The target was the nitrogen regulatory protein PtsN from Alphaproteobacteria.

Target sequence: MNLSSAIAPEDVILDLSISTKAVLIKKLAAHAAARTGLTEEAIHTALLGRERLGSTGIGHGVAMPHAPVPGLRTSFAALMVLKKPIDFEAVDDLPVDVVFLLLSAPEGSNEYLKILAAVARKMRDERVMKVLRGAKSEHAAYSILVEQPV

Starting nanobody, numbered sequentially along the chain: DVQLVESGGGLVNPGGSLRLSCAASGRTFSRLSFGWFRQAPGKEREFVVAIDSGGRTKDAVSLEGRFTISRDNAKNTVYLQINSLRPEDTAVYYCASARDFFIRFIDNQYFFDYWGQGTLVTVSS

Predicted complex (target, then binder):
């Protein structure tokens, strides 16, 4: 899977100061709204709806908030690396500092499922996570995220 | 890598029960998550049931709880118990595995790195 078609370099954001899970979800919705032209409220409502079914904190400091959003025509993704980890109610009870957002069209294909799986595999790789957490530029973080396996 | 071999498929009567087995080798079994998927003739592969390394399970709601997964870490084997078999359960059943990432995503077939060849279950009419 080539993630470079799923996420743009300007949607990689490092060193965010976020106080709580609620604040993070609002920040994700605001960023996606500015990038997609959909309303922040629509995106925020969709993300909260998905989160109520169970936290998208997948463990090892990673959360992958995702939801279908009415009106979205193509998938939208963003990567946020937090300055300090926050409680995200993750499955392993560890705080989260790496956040990958994925929004999909309501009539989603298998494509967004493939994106989720590919990113989750990247996040299992300790080398990738070390680079993401230590990156000094968004370009470095973007590059390791979209790097194809050899 | 992980190698998965399903067994236990065959011809069964409606209303009957069947237990499928999936023998796993190649990586530390206790750190793996497993799923059962099925593909009926002319249909896309669909999620049936899955189990994570900690023993938590998720099943497809549409299957009404008739499918139960279990794991035996001592035997490196995963089981699928199928009860109250119906003709629409006729399918090739696939065992799948991945390194443990959490139950919340385990119904997504694209999380699974390793797949068996499948075992055919035919429910007679």
């Amino acid at each position: 899977m080539n993630l470079s078609s799923a996420i743009a370099p300007e949607d990689v954001i490092l060193d965010l100061s976020i106080s709580t899970k609620a604040v993070l979800i609002k920040k994700l919705a605001a960023h996606a709204a500015a990038r997609t032209g959909l309303t922040e409220e629509a995106i925020h409502t969709a993300l909260l709806g998905r989160e109520r079914l169970g936290s998208t904190g997948i463990g090892h400091g990673v959360a992958m908030p995702h939801a279908p959003v009415p009106g979205l025509r193509t998938s939208f993704a963003a990567l946020m690396v937090l300055k300090k980890p926050i409680d995200f109610e993750a499955v392993d009870d560890l705080p989260v500092d790496v956040v990958f957002l994925l929004l999909s069209a309501p009539e989603g294909s298998n494509e967004y499922l493939k994106i989720l799986a590919a990113v989750a595999r990247k996040m299992r790789d300790e080398r990738v996570m070390k680079v993401l957490r230590g990156a000094k530029s968004e370009h470095a973080a973007y590059s390791i995220l979209v790097e194809q396996p050899v | 890598d992980v190698q998965l071999v399903e067994s236990g498929g065959g011809l069964v009567n409606p209303g009957g029960s069947l237990r499928l087995s999936c023998a796993a080798s190649g990586r530390t079994f206790s750190r793996l998550s497993f799923g059962w998927f099925r593909q009926a003739p002319g249909k896309e592969r669909e999620f049936v049931v899955a189990i994570d390394s900690g023993g938590r399970t998720k099943d497809a709601v549409s299957l009404e709880g008739r499918f139960t997964i279990s794991r035996d870490n001592a035997k490196n084997t995963v089981y699928l118990q199928i009860n109250s078999l119906r003709p629409e359960d006729t399918a090739v059943y696939y065992c799948a595995s991945a390194r443990d990432f959490f139950i919340r995503f385990i119904d997504n077939q694209y999380f699974f790195d390793y797949w068996g060849q499948g075992t055919l279950v035919t429910v007679s009419s």

All structures and binding outcomes here are computed predictions, and none has been checked by experiment.

## Mutant 1

Introducing F101H + R104G + F105R + F112M gave a decline in predicted binding from the starting design, our first template. All four edits fell in the nanobody's CDR3 loop. F105 had rested against the target's I58, M64 and H66, and R104 had hydrogen-bonded to the backbone of target S55, while F101 and F112 only grazed the surface. The mutant had no reliable pose. Putting a charge on the greasy I58/M64 patch was a plausible culprit, though not one tested alone.

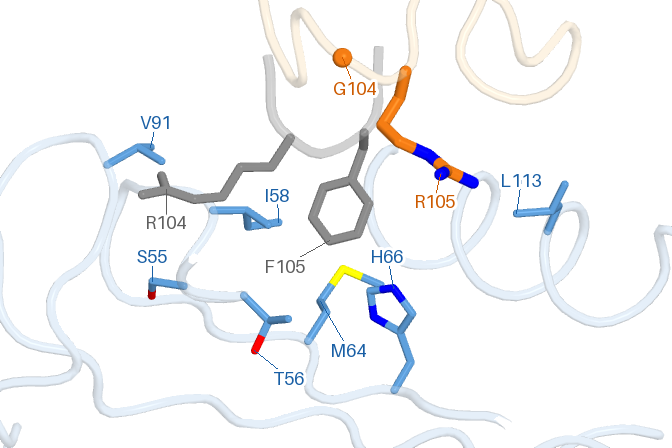
F105R and R104G near target S55, I58, M64 and H66, with old side chains in gray, new ones in orange and target residues in blue. Throughout, dashed lines are the polar contacts of just the one model drawn; only those that persist from model to model count as bonds in the text.

## Mutant 2

The binder bearing D100L was predicted to engage the target less tightly than the template did. D100, in CDR3, had made no lasting contact with the target, and the leucine version could not be placed with confidence. The contacts did not explain this loss.

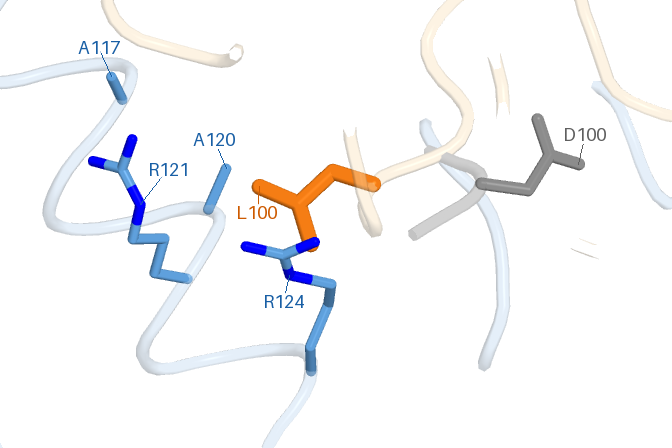
D100L laid onto the template's pose, with target A117, A120, R121 and R124.

## Mutant 3

R99G + R104S + N108R + Y110P showed a loss in computed affinity. Each edit replaced a CDR3 residue that touched the target. R99 had met target R124, R104 had met S55, and N108 had hydrogen-bonded to the backbone of L113. The binder's Y110 had lain against target N110, L113 and K114, with a backbone hydrogen bond to R121.

No convincing pose emerged. Glycine loosens a loop and proline constrains it, so the loop's shape may have suffered along with its contacts.

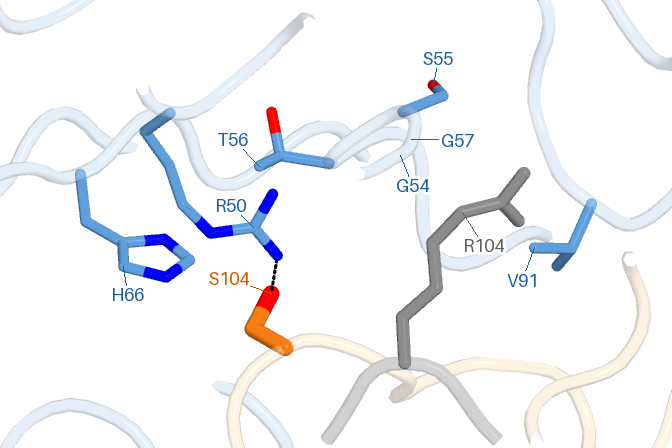
R104S beside target G54, S55, T56 and V91.

## Mutant 4

Following D52T + R99E + F102Y + N108H, the modelled complex showed improved binding, and this mutant became the template. R99 had held a positive charge close to the target's R124, whereas E99 formed a salt bridge with it. Turning repulsion into attraction probably helped, although the four edits shared the credit.

F102 had touched target I58, while Y102 lay against A120 and R124. H108 stayed on target L113 without the old hydrogen bond, and position 52, in CDR2, made no steady contact before or after. Among the binder's unedited residues, F101 gained target H60 and F111 gained L116.

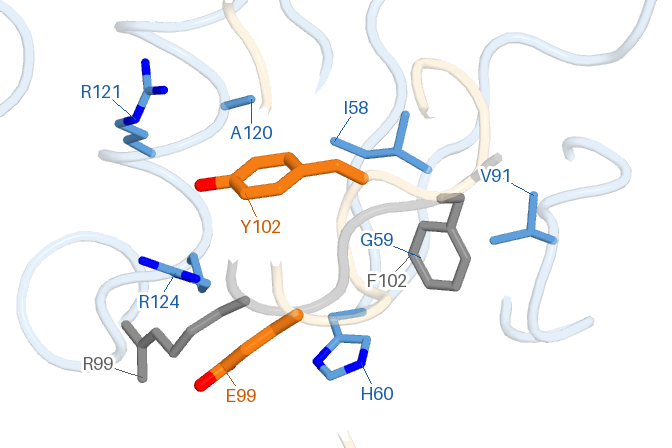
F102Y and R99E with target I58, A120, R121 and R124.

## Mutant 5

D100L + R104D + D107L + Y110E came out far ahead of the template in the prediction, and all four edits were carried forward. The pose shifted. R104 had bonded to the target's S55 backbone, while D104 paired with R50 in a salt bridge. The binder's Y102 now hydrogen-bonded to R50 too, and F101 left target I58, A120 and R124 for V91 and D92.

E110 kept the tyrosine's contacts with target L113, K114 and R121 but lost N110. L100 brushed R124, and position 107 stayed clear of the target. Acids at 104 and 110 plausibly suited this arginine- and lysine-rich surface. D100L had hurt on its own earlier, so either its effect depended on context or the other edits outweighed it.

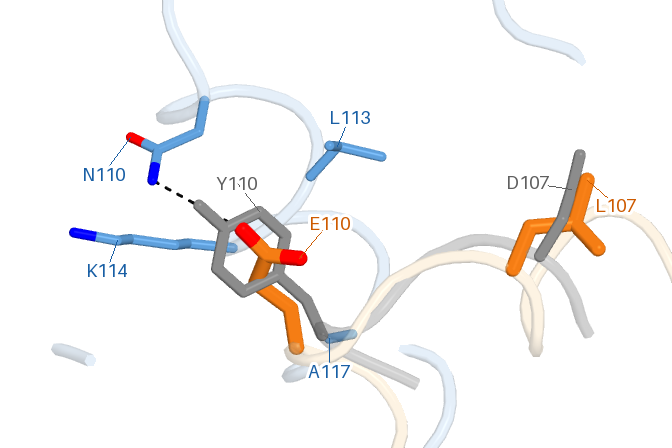
Y110E and D107L with target N110, L113, K114 and A117.

## Mutant 6

With E99D + L100E + F101Y + F112Y in place, predicted binding was far weaker than for the template. E99 and L100 had only skimmed target R124, and F112 had skimmed R121. F101 was more involved, lying against target G59, H60, V91 and D92. With no trustworthy pose, the cause stayed open: an added hydroxyl may have crowded that site, or the loop may have needed its leucine at 100.

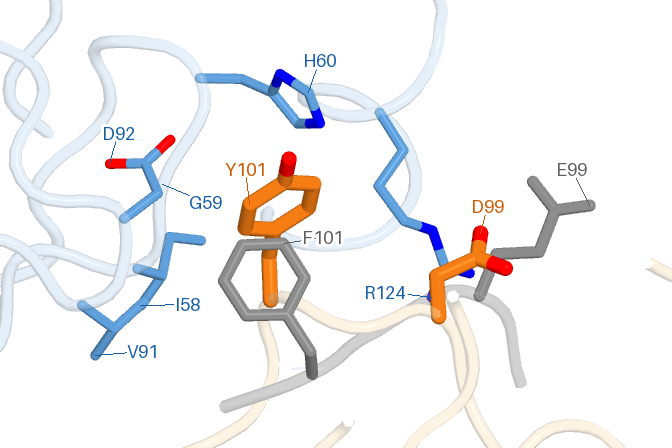
F101Y and E99D with target G59, H60, V91, D92 and R124.

## Mutant 7

Introducing I106L brought an improvement in predicted binding, and the edit joined the template. Neither side chain at this CDR3 position made steady contact with the target, so the contacts offered no explanation. Leucine branches farther from the backbone than isoleucine and may have let the loop settle more comfortably.

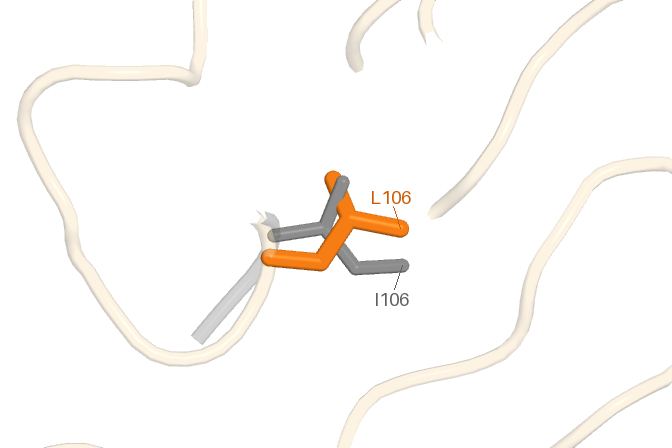
I106L, with no target residue close enough to be drawn.

## Mutant 8

The binder bearing F111Q was expected to hold the target far less tightly than the template did. F111 had covered L116, A117 and A120 on a target helix, where small alanines leave a nonpolar surface open to a flat ring. Polar, flexible glutamine is a poor match for such a surface, which probably explained why this single edit left no dependable pose.

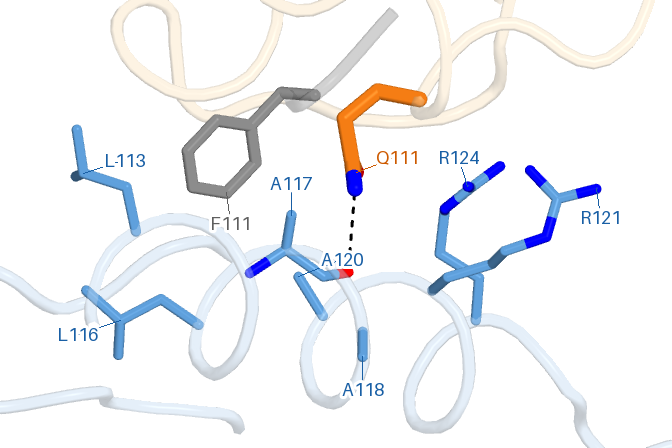
F111Q facing target L116, A117 and A120.

## Mutant 9

L100Y + D104Y + F105I + E110D showed a large loss in computed affinity. In the template, L100 now leaned on target R124, D104 paired with R50, F105 covered I58, M64 and H66, and E110 lay on L113. The edits added bulk at 100, removed the charge needed for the R50 salt bridge, took away the ring at 105 and shortened the acid at 110. The pose became uncertain, and any of these could have been responsible.

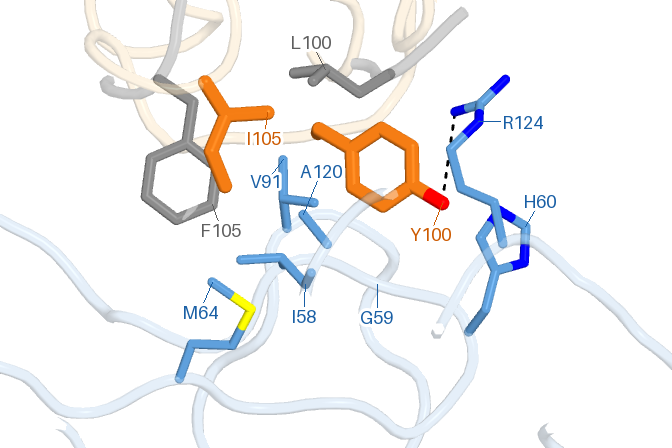
F105I and L100Y with target I58, M64, A120 and R124.

## Mutant 10

Following Y102V, the modelled complex showed severely impaired binding. Y102 had hydrogen-bonded to target R50 and the S55 backbone while nestling against S55, T56, I58 and V91. Valine kept only I58, and the binder's F105 lost touch with target M64. A short side chain with no polar group apparently could neither fill this site nor bond to it.

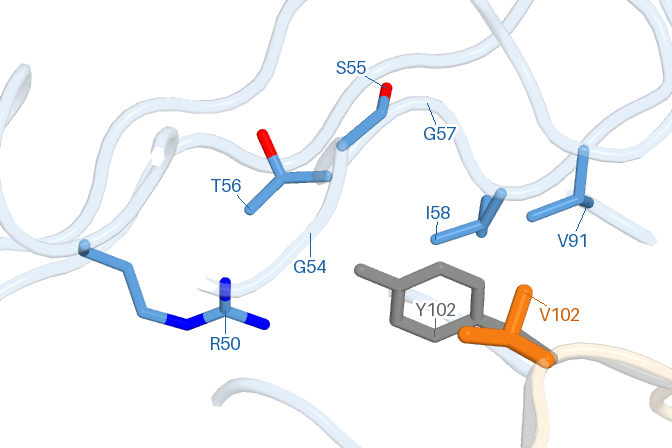
Y102V with target R50, S55, T56, I58 and V91.

## Mutant 11

F101Y + H108W + E110Y + F111W came out far behind the template in the prediction. Every edit enlarged a contacting side chain: F101 by target H60 and V91, H108 and E110 on L113, and F111 on L116, A117 and A120. No reliable pose was found, perhaps because of crowding. F101Y had now appeared in two losing mutants, but never alone.

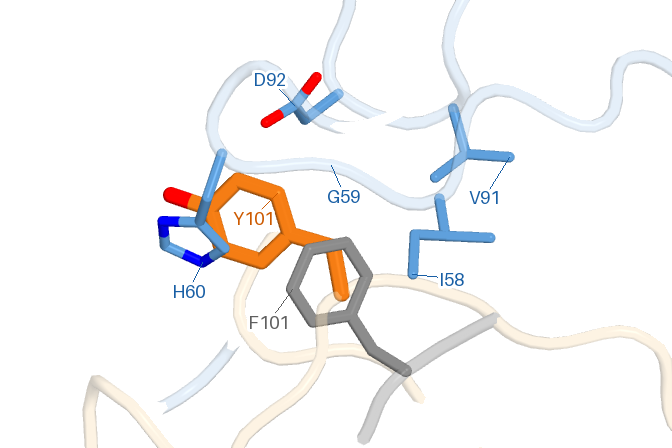
F101Y with target G59, H60, V91 and D92.

## Mutant 12

With Y102M in place, predicted binding was much weaker than for the template. Methionine reached target T56 as well as I58, but it lost V91 and the hydrogen bonds to R50 and S55. Once again the binder's F105 slipped off target M64. Taken with valine, this suggested that nonpolar length could not replace tyrosine's ring and hydroxyl, and that Y102 helped seat F105.

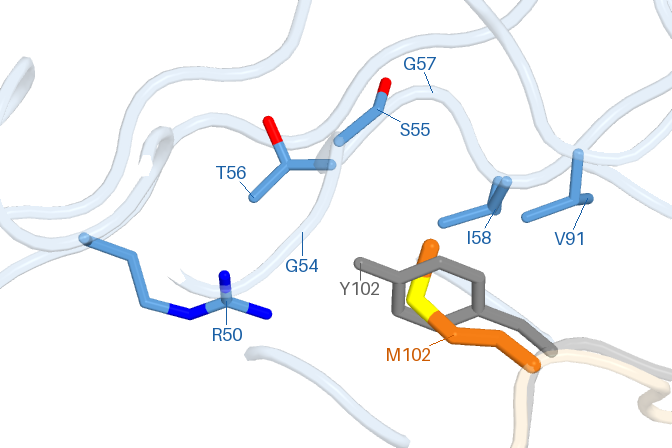
Y102M with target R50, S55, T56, I58 and V91.

## Mutant 13

Introducing F101L + F105L + F112L + D113I produced a steep decline in predicted binding, with no credible pose. The leucines kept the nonpolar character but gave up the flat rings that F101 had laid on target H60 and V91, and F105 on I58, M64 and H66. F112 had been peripheral. The binder's D113 had formed salt bridges with target R121 and R124, which isoleucine cannot make, so lost shape and lost charge were both candidate causes.

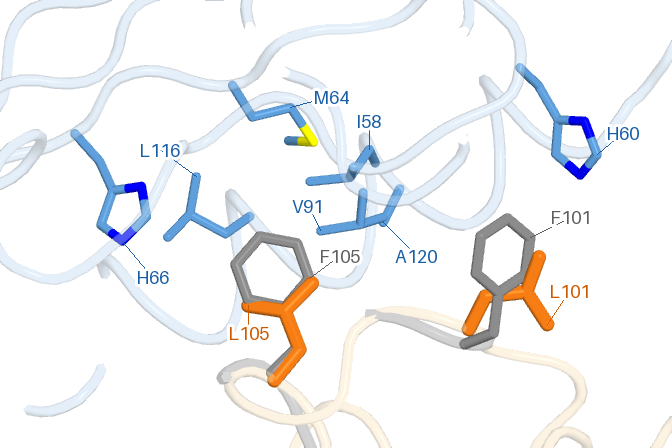
F101L and F105L laid onto the template's pose, with target I58, H60, M64, H66 and V91.

## Mutant 14

The binder bearing L100D was predicted to grip the target far less tightly than the template did. L100 had rested on target R124, whose side chain has a nonpolar stem. An acid might seem a natural partner for arginine, yet restoring the original aspartate left the pose unresolved. This reversed the preference seen in mutant 2, suggesting that leucine paid off only in the remodelled loop and its shifted pose.

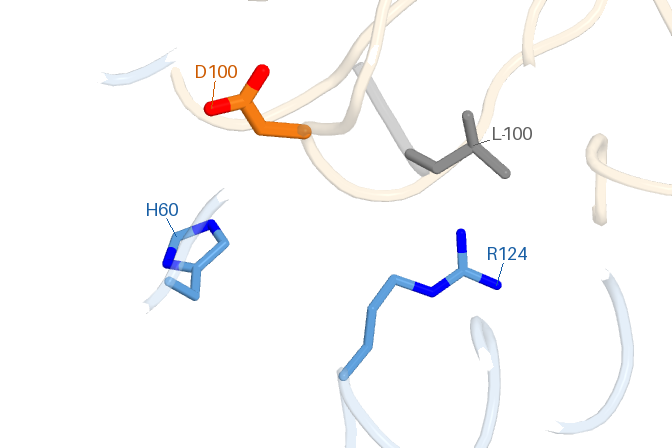
L100D with target H60 and R124.

## Mutant 15

E99Q + L100V + Y102Q + F105P showed a large drop in computed affinity and could not be placed confidently. The edits neutralized E99 and shortened L100, both beside target R124. They also removed the Y102 ring from the R50/S55 site and put proline where F105 had covered I58, M64 and H66. The earlier single edits made losing Y102 a likely contributor.

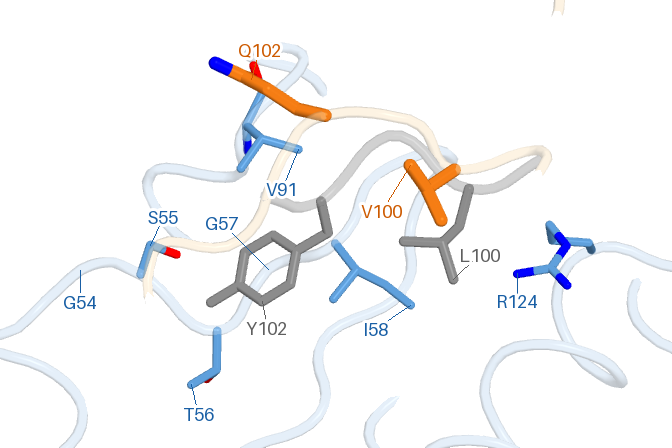
Y102Q and L100V with target S55, T56, I58, V91 and R124.

## What the target wants

The best design was mutant 7, which carried D52T + R99E + D100L + F102Y + R104D + I106L + D107L + N108H + Y110E. It had a confidently modelled interface and far better predicted binding than the start.

Final sequence: DVQLVESGGGLVNPGGSLRLSCAASGRTFSRLSFGWFRQAPGKEREFVVAITSGGRTKDAVSLEGRFTISRDNAKNTVYLQINSLRPEDTAVYYCASAELFYIDFLLHQEFFDYWGQGTLVTVSS

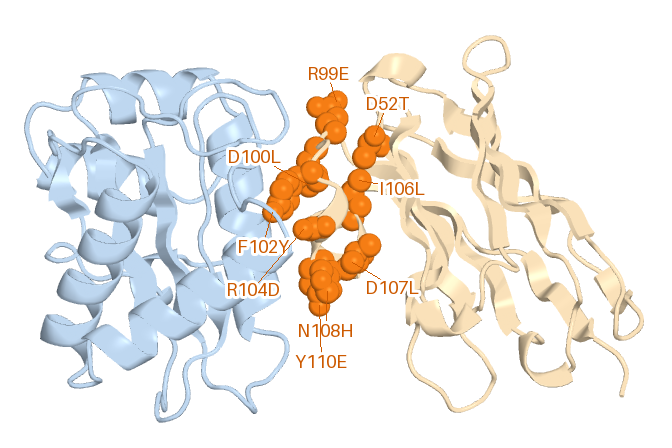
The final complex, with the target in pale blue, the binder in pale orange and the side chains that differ from the start as orange spheres.

The predictions favor a CDR3 that combines aromatic packing with acids placed against the target's arginines. Single edits gave the clearest support to three binder residues: Y102 for hydrogen bonds and packing around target R50 and S55, F111 for the nonpolar L116/A117/A120 patch, and, in the final loop, L100 against R124. Leucine was also preferred to isoleucine at 106, away from the target.

The remaining positions were only changed in groups, so their case is less certain. The models favor phenylalanine at 101 by target H60 and V91, and at 105 over I58, M64 and H66. They pair binder D104 with target R50 and binder D113 with R121 and R124, and rest H108 and E110 on target L113.

The predictions argue against aliphatic replacements for Y102, a polar side chain like glutamine at 111, and aspartate at 100 in the final loop. Enlarging or stripping several contact residues at once also fared poorly.